Engineer: The target is the chaperone NapD from Rhodobacterales, possibly one domain of it: MTEVVHISSLLLRADPQKFEQILAEVAKIEMAEVPLSDPSGKIIVTLETENQSAIVEALTQLQLLDGVVSASLVYHQTD

The starting binder is a nanobody: QVQLVESGGGSVQAGGSLRLSCAASGSTSGIFLMAWFRQAPGKGREGVAVIVAGTFYADAVKGRFTISQDNAKNTLYLQMNSLKPEDTAMYYCAAESWDSPYTGNDNIEIYGYWGQGTQVTVSS

Predicted starting complex, target first:
Amino acid sequence: MTEVVHISSLLLRADPQKFEQILAEVAKIEMAEVPLSDPSGKIIVTLETENQSAIVEALTQLQLLDGVVSASLVYHQTD
Amino acid sequence: QVQLVESGGGSVQAGGSLRLSCAASGSTSGIFLMAWFRQAPGKGREGVAVIVAGTFYADAVKGRFTISQDNAKNTLYLQMNSLKPEDTAMYYCAAESWDSPYTGNDNIEIYGYWGQGTQVTVSS
């Protein structure tokens, strides 16, 4: 396995009525954590990934969740 | 609504230091994301540093700049050390809050609130 770690923060904006459903779906993503969220539908997701393409895949997966209006990269950094 | 006011800009010789401040007022308790951006003449606005669930820096400023907040989260700082002429730019404070209606999806459009900017000029 590689030793390179990509650390990213994403902002999800979602329908507030689906907030809990979306949190449950994010919890299924192995590389993801949710350090901050609010019932307004705004959710910060942090990702630890092996490469940059995994970030793009995660963004795409999150954008496709029912009720997600947008998923945006806040910042991306390697350690 | 949140209002952001930057200060601390000015002129300095290369190798010098400046500390920028960004005072937030209004509905500040909902702020969860803050950042510094900069824009040099004739160039696009670019991210410099972000504070959210950790701190993030542009490669060009790593090791020289430090983003921080006070305990009340009403003031954001950017400590800028070892300044170079290429750091010359207008520096902007940006924030996003839980109650912002903004729904954009690129790095600049993430932030619903922006300050007016403070000019930093680094001479050789």

Where does it sit?

Analyst: On a set of target strands bearing Ile7, Ser9, Leu11, Arg13, Lys42, Ile44 and Ser72 to Gln77, and on the loop from Pro35 to Ser40. All structures and binding outcomes here are computed predictions, not measurements. Numbering is sequential along each chain, with no antibody scheme.

Engineer: Edits are to the binder, each round judged against the working design. What about p.Asp99Gln in CDR3, where the aspartate just brushes target Lys42?

Analyst: Predicted binding is essentially unchanged, so the edit is dropped. Glutamine also brushes Lys42, and binder Ala53 gains contact with target Leu36. The negative charge seems dispensable.

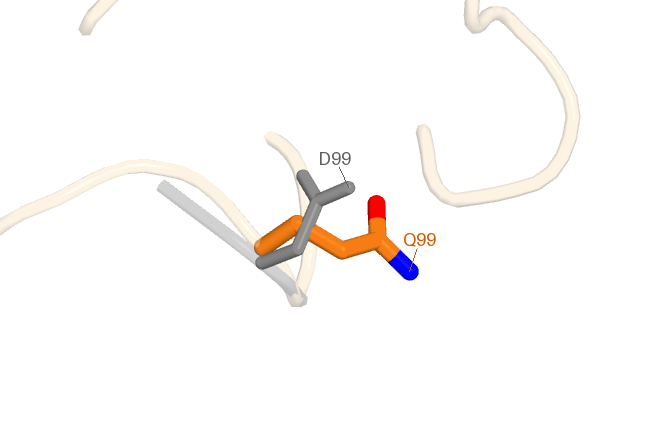
The p.Asp99Gln site, with the old side chain gray and the new orange; target residues, blue in these close-ups, are too distant to appear here. Here and below, any dashes link polar atoms that lie close in one sampled model; the text goes by what most predictions agree on, which may be fewer bonds.

Engineer: And p.Gly104Tyr? That CDR3 glycine makes a backbone hydrogen bond to target Arg13.

Analyst: It is level by the score and is not kept. Tyrosine trades that bond for contact with target Val69, perhaps an even exchange.

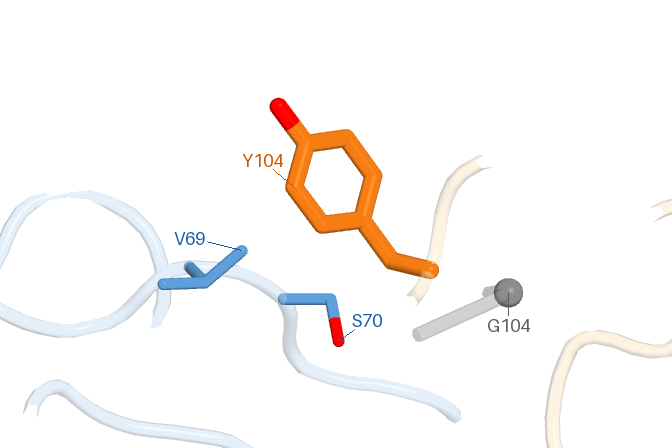
The p.Gly104Tyr edit beside target Val69 and Ser70.

Engineer: Take p.Phe32Leu/p.Tyr57Leu/p.Gly104Gln. Phe32 in CDR1 rests against target Leu11, Lys42 and Ile44. Tyr57 in CDR2 has backbone bonds to target Tyr75 and Gln77, and Gly104 to Arg13.

Analyst: Predicted binding is far weaker, and the model cannot place the binder reliably. Leucine may underfill the hydrophobic patch under Phe32, but any of these edits could be responsible.

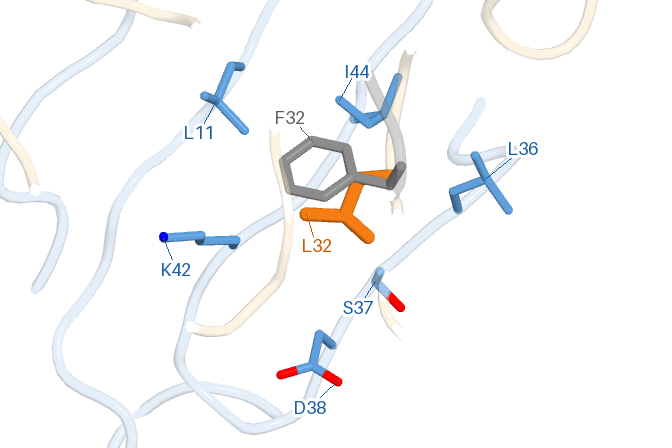
The p.Phe32Leu edit among target Leu11, Leu36, Lys42 and Ile44.

Engineer: What of p.Phe56Leu/p.Ser100Leu/p.Asn105Asp? Phe56 in CDR2 covers target Ile7, Ser9, Tyr75 and Gln77. In CDR3, Ser100 and Asn105 make backbone bonds to target Lys42 and Ser72, respectively.

Analyst: The set is predicted to diminish binding greatly. No trustworthy pose emerges, so the contacts cannot say why.

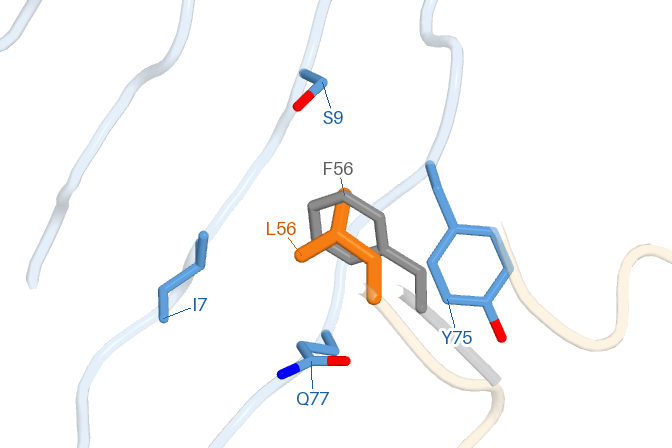
The p.Phe56Leu edit near target Ile7, Ser9, Tyr75 and Gln77.

Engineer: Then p.Ser100Asp/p.Asp106Ile? Ser100 has that bond to target Lys42, while Asp106 has no lasting target contact.

Analyst: The pair is inferior by the score. Asp100 keeps the bond and Ile106 stays off the target, which leaves the decline unexplained.

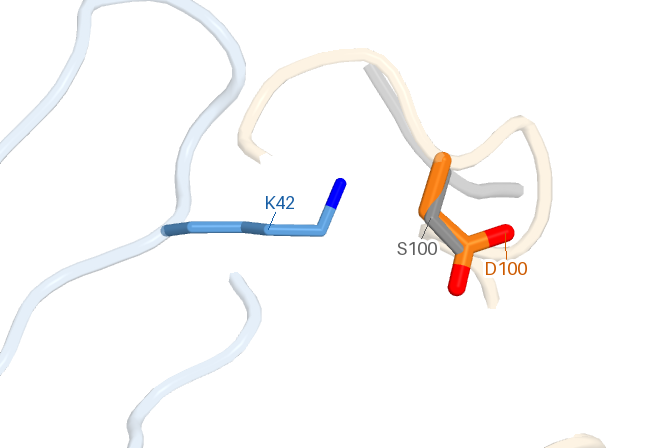
The p.Ser100Asp edit beside target Lys42.

Engineer: How does p.Phe56Leu/p.Tyr102Phe fare? Phe56 spans target Ile7, Ser9, Tyr75 and Gln77, and Tyr102 in CDR3 leans on target Arg13.

Analyst: Predicted binding is much weaker. Phe102 still meets Arg13, but Leu56 loses Ile7 and Ser9. A broad ring probably bridges these strands better than leucine, though the missing hydroxyl at 102 may also matter.

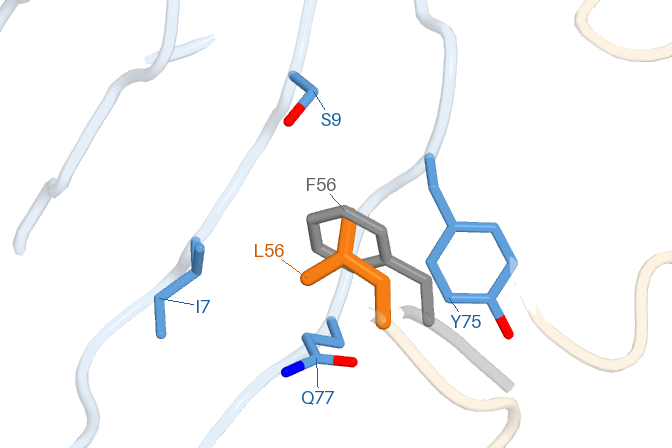
The p.Phe56Leu edit with target Ile7, Ser9, Tyr75 and Gln77.

Engineer: Consider p.Val52Ala/p.Ser97His. Val52 in CDR2 touches target Ile44, and Ser97 in CDR3 grazes target Lys42.

Analyst: Together they are predicted to diminish binding. His97 still grazes Lys42, while Ala52 falls short of Ile44. That lost hydrophobic contact is a plausible cause, though not an isolated one.

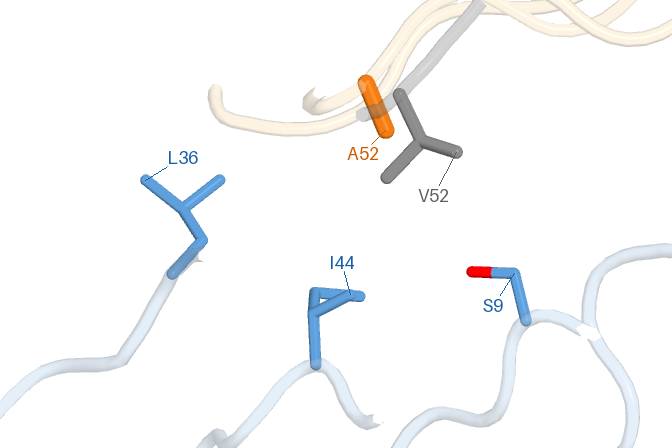
The p.Val52Ala edit near target Ser9, Leu36 and Ile44.

Engineer: And p.Phe32Ser/p.Val52Phe? Both old residues meet target Ile44, and Phe32 also reaches Leu11 and Lys42.

Analyst: This variant is far inferior by the score, with no dependable placement. Serine may strip away nonpolar cover, and a ring at 52 may crowd the patch. So far the starting binder remains the working design.

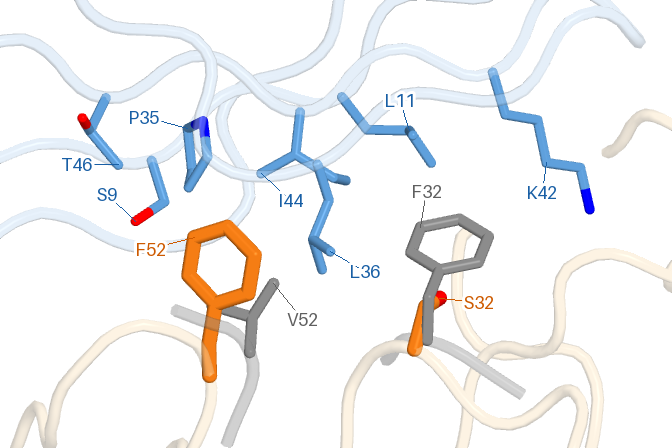
The p.Val52Phe/p.Phe32Ser edits around target Leu11, Lys42 and Ile44.

Engineer: What about p.Phe56Tyr/p.Ser100Ala, changing the ring over target Ile7, Ser9, Tyr75 and Gln77 and the serine bonded to target Lys42?

Analyst: Predicted binding holds about steady, and neither edit is kept. Tyr56 retains its predecessor's contacts except Ile7. Ala100 preserves the Lys42 bond, as a backbone bond needs no serine hydroxyl.

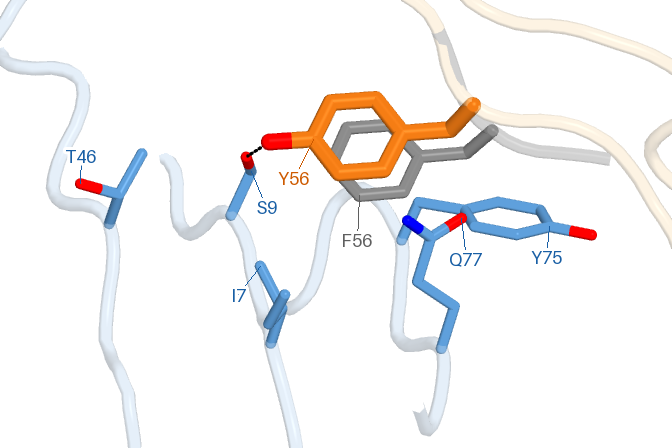
The p.Phe56Tyr edit near target Ile7, Ser9, Tyr75 and Gln77.

Engineer: Now p.Phe56Tyr/p.Asn105Thr/p.Ile108Ala. Phe56 has those same partners, Asn105 bonds to target Ser72 through the backbone, and Ile108 in CDR3 has no regular partner.

Analyst: These are predicted to boost binding, giving a new working design. Tyr56 keeps the ring's contacts, Ile7 included, while Thr105 and Ala108 make no persistent ones. The contacts do not explain the gain or assign it to one edit.

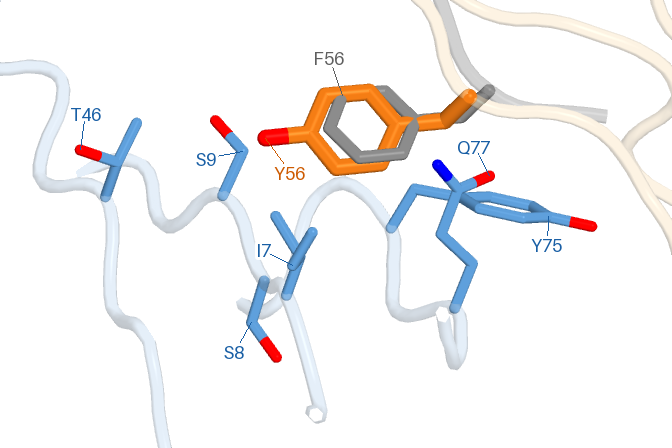
The p.Phe56Tyr edit among target Ile7, Ser8, Ser9, Tyr75 and Gln77.

Engineer: What does p.Tyr102Asn do? Here the tyrosine lies against target Arg13 and Val69.

Analyst: Predicted binding is stronger, and the edit joins the working design. Asn102 and Gly104 gain backbone bonds to target Arg13, and Thr105 to target Ser72, although binder Ile110 loses touch with Ser72. The smaller side chain probably lets the loop settle into better hydrogen-bonding geometry.

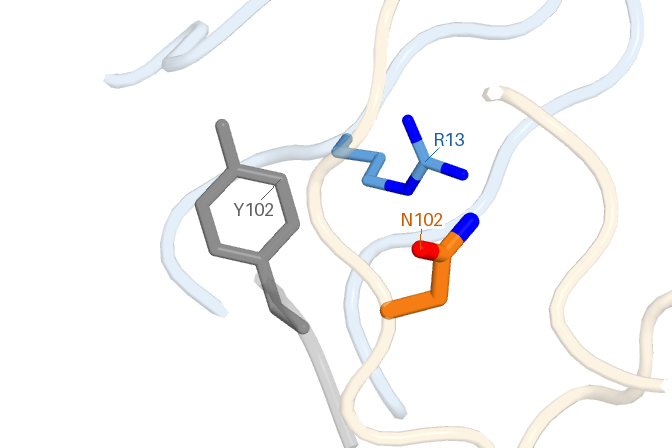
The p.Tyr102Asn edit beside target Arg13, with the old binder overlaid on the new pose.

Engineer: And p.Gly54Leu/p.Asn107Met, in CDR2 and CDR3? Neither old residue consistently touches the target.

Analyst: The pair is superior by the score and is carried forward. Met107 settles against target Tyr75, and Leu54 skims target Ile7 and Thr46. Binder Tyr56 gains a hydrogen bond to the target Ser8 backbone, while binder Ala58 loses its bond to Tyr75. Flexible, nonpolar methionine suits an aromatic neighbor, but either edit could be helping.

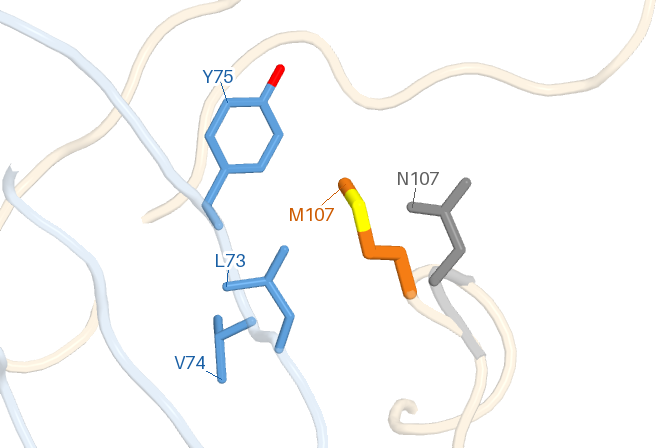
The p.Asn107Met edit beside target Leu73, Val74 and Tyr75.

Engineer: Take p.Trp98Pro/p.Asp99Ile. Trp98 in CDR3 lies along target Leu36, Ser37, Asp38 and Lys42, with backbone bonds to Ser40 and Lys42. Asp99 brushes Lys42.

Analyst: Predicted binding is far weaker. The pose shifts: Pro98 bonds to target Arg13 through the backbone, and Ile99 grazes it. Binder Phe32 leaves target Leu11 for Leu36 and Ser37, and binder Ser97 and Ser100 lose their Lys42 bonds, though Gly30 gains one. Proline has neither the large ring nor a backbone NH, which likely loosens the hold on this target loop.

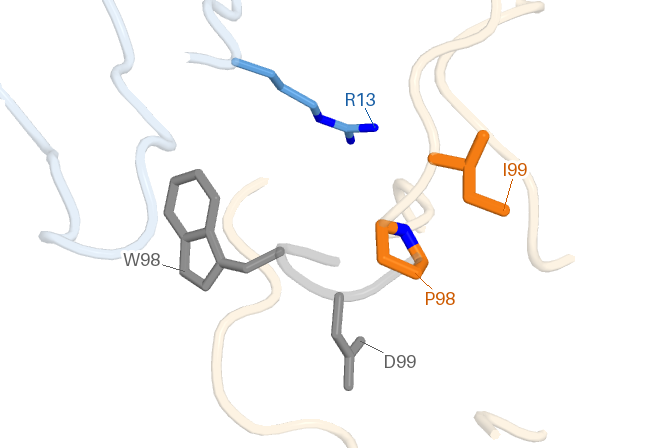
The p.Trp98Pro/p.Asp99Ile edits near target Arg13, with the old binder overlaid on the new pose.

Engineer: How about p.Tyr56Arg/p.Ala58Val? Tyr56 now covers target Ile7 to Ser9, Tyr75 and Gln77, hydrogen-bonding to the Ser8 and Ser9 backbone and the Ser9 side chain. Ala58 skims Tyr75.

Analyst: They are predicted to diminish binding sharply. Arg56 keeps only Ile7 and Tyr75, Val58 still skims Tyr75, and binder Thr55 loses its backbone bond to target Gln77. A flexible, charged chain seems a poor substitute for the flat ring and its hydroxyl.

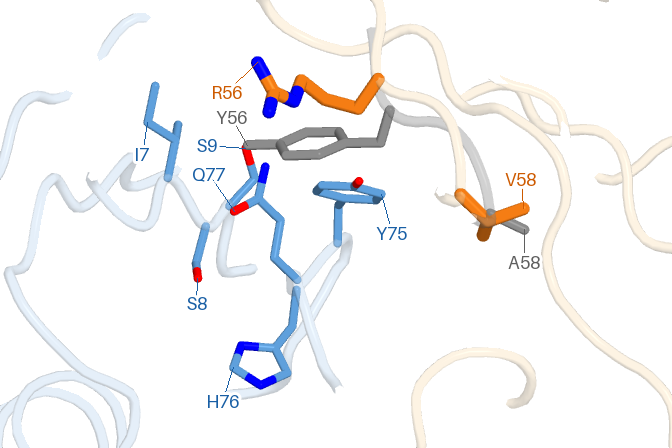
The p.Tyr56Arg/p.Ala58Val edits near target Ile7, Ser9, Tyr75 and Gln77.

Engineer: And p.Phe32Tyr/p.Tyr56Phe/p.Ser100Tyr? Phe32 sits on target Leu11, Lys42 and Ile44, Tyr56 bonds to target Ser8 and Ser9, and Ser100 to Lys42.

Analyst: By the score, this is far inferior. Tyr32 and Tyr100 keep the old contacts, but Phe56 loses the hydrogen bonds. Binder Glu96 also loses its salt bridge to target Arg13, Trp98 its bond to Ser40, and Thr55 its bond to Gln77. Binder Ala58 and Ile110 regain target Tyr75 and Ser72, apparently too little to offset the polar losses.

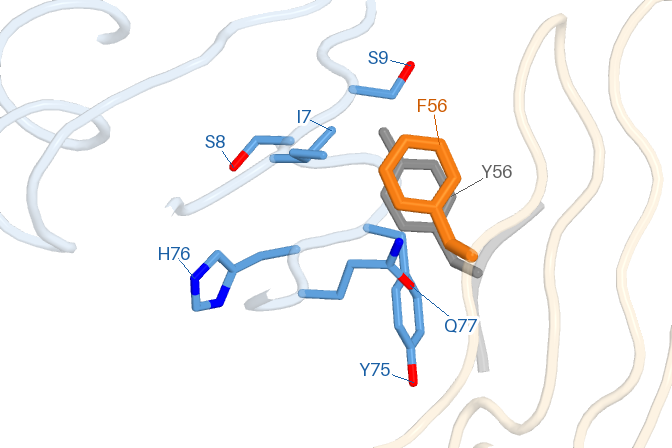
The p.Tyr56Phe edit near target Ser8, Ser9, Tyr75 and Gln77.

Engineer: What of p.Val52Asn/p.Trp98Asn/p.Ser100Asp? Val52 meets target Ile44, Trp98 lines the target loop around Leu36, and Ser100 bonds to target Lys42.

Analyst: Predicted binding is much weaker, and the binder's position becomes uncertain. Small polar groups at 52 and 98 plausibly give up nonpolar contact, though Asp100 may contribute too.

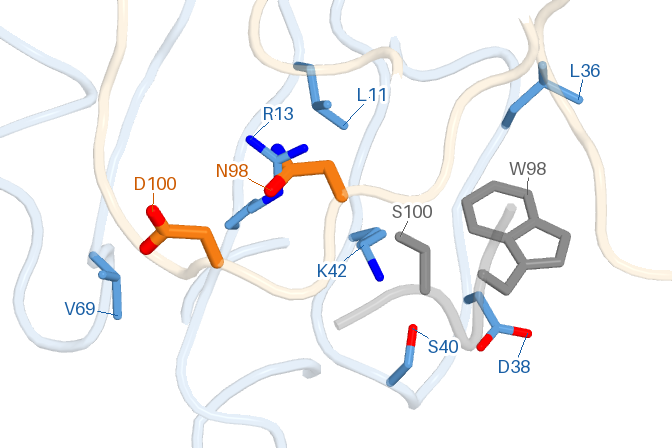
The p.Trp98Asn/p.Ser100Asp edits, overlaid on the earlier pose, near target Leu36, Asp38, Ser40 and Lys42.

Engineer: Then p.Val50Tyr/p.Tyr56Thr/p.Gly104Trp? Val50 in CDR2 touches target Tyr75, Tyr56 spans from there to target Ser8 and Ser9, and Gly104 bonds to target Arg13.

Analyst: The combination is predicted to diminish binding heavily, and no reliable complex forms. Threonine may be too short at 56, or the added rings may crowd the site, although tyrosine alone is tolerated at 104.

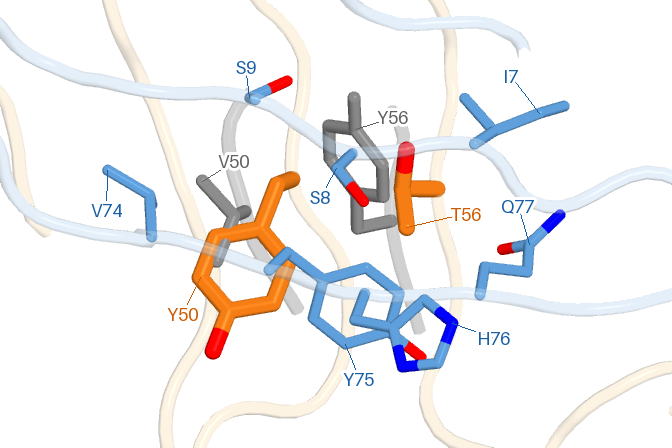
The p.Tyr56Thr/p.Val50Tyr edits near target Ser8, Ser9, Val74 and Tyr75.

Engineer: Consider p.Thr55Arg/p.Tyr56His/p.Thr105Gly. The threonines make backbone bonds to target Gln77 and Ser72, respectively, and Tyr56 has its network around target Ser8 and Ser9.

Analyst: It is far inferior by the score. Arg55 merely grazes Gln77. His56 hydrogen-bonds to Ser9 and Gln77 but loses target Ile7 and Ser8. Gly105 keeps its bond, and binder Asp106 and Ile110 gain contacts around target Ser72 and Leu73. The CDR2 losses probably outweigh those gains.

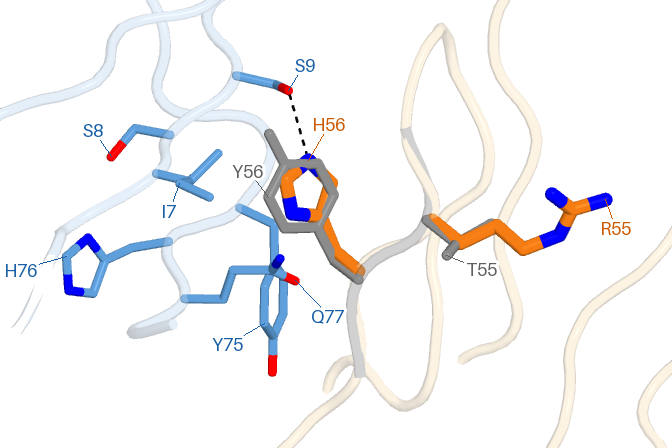
The p.Tyr56His/p.Thr55Arg edits near target Ser8, Ser9, Tyr75 and Gln77.

Engineer: And p.Tyr56Phe/p.Met107Glu/p.Gly112Ala? Tyr56 bonds to target Ser8 and Ser9, Met107 rests on target Tyr75, and Gly112 in CDR3 has no stable contact.

Analyst: Predicted binding is weaker. Phe56 keeps the ring contacts without the hydrogen bonds, Glu107 only skims Tyr75, and Ala112 stays clear. Binder Ala58 regains its Tyr75 bond. Losing the hydroxyl, the nonpolar methionine or both probably explains the drop.

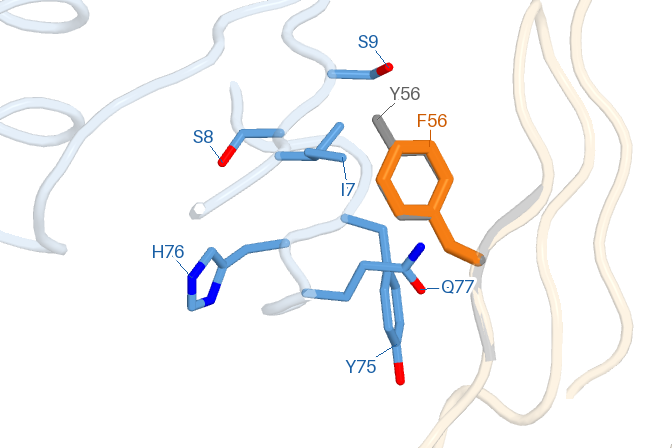
The p.Tyr56Phe edit among target Ile7, Ser8, Ser9, Tyr75 and Gln77.

Engineer: Which design comes out best overall?

Analyst: The one carrying p.Gly54Leu/p.Phe56Tyr/p.Tyr102Asn/p.Asn105Thr/p.Asn107Met/p.Ile108Ala. Its predicted binding is far stronger than the start's, with a confidently modelled interface: QVQLVESGGGSVQAGGSLRLSCAASGSTSGIFLMAWFRQAPGKGREGVAVIVALTYYADAVKGRFTISQDNAKNTLYLQMNSLKPEDTAMYYCAAESWDSPNTGTDMAEIYGYWGQGTQVTVSS

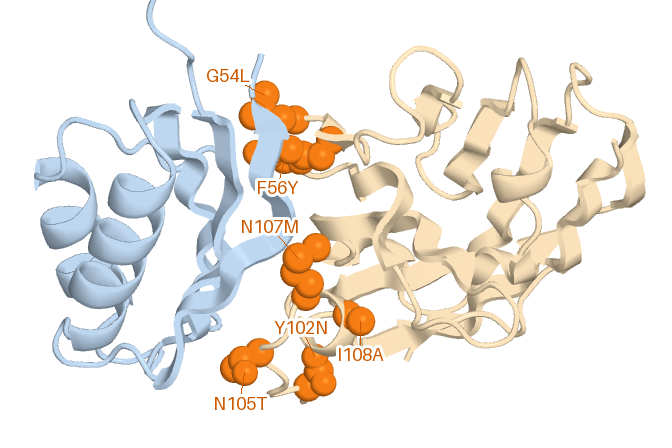
The final complex, with the target pale blue, the binder pale orange and side chains changed from the start as orange spheres.

Engineer: So what does this target want from a binder?

Analyst: The predictions favor nonpolar cover for target Leu11 and Ile44, supplied by binder Phe32 and Val52, and a large ring, Trp98, against the target loop around Leu36. At binder 56 they favor an aromatic residue spanning target Ile7 to Gln77, with tyrosine able to add hydrogen bonds to Ser8 and Ser9. Binder Val50 and Met107 provide nonpolar neighbors for target Tyr75.

They also favor a CDR3 that makes backbone bonds to target Arg13, Lys42 and Ser72, with compact asparagine at 102 and the Glu96 salt bridge to Arg13. Binder positions 99 and 104 each tolerate the single edit tried. The predictions argue against removing the rings at 32, 56 or 98, resizing Val52, or adding charge at 56 or 107, though that evidence comes from combined edits.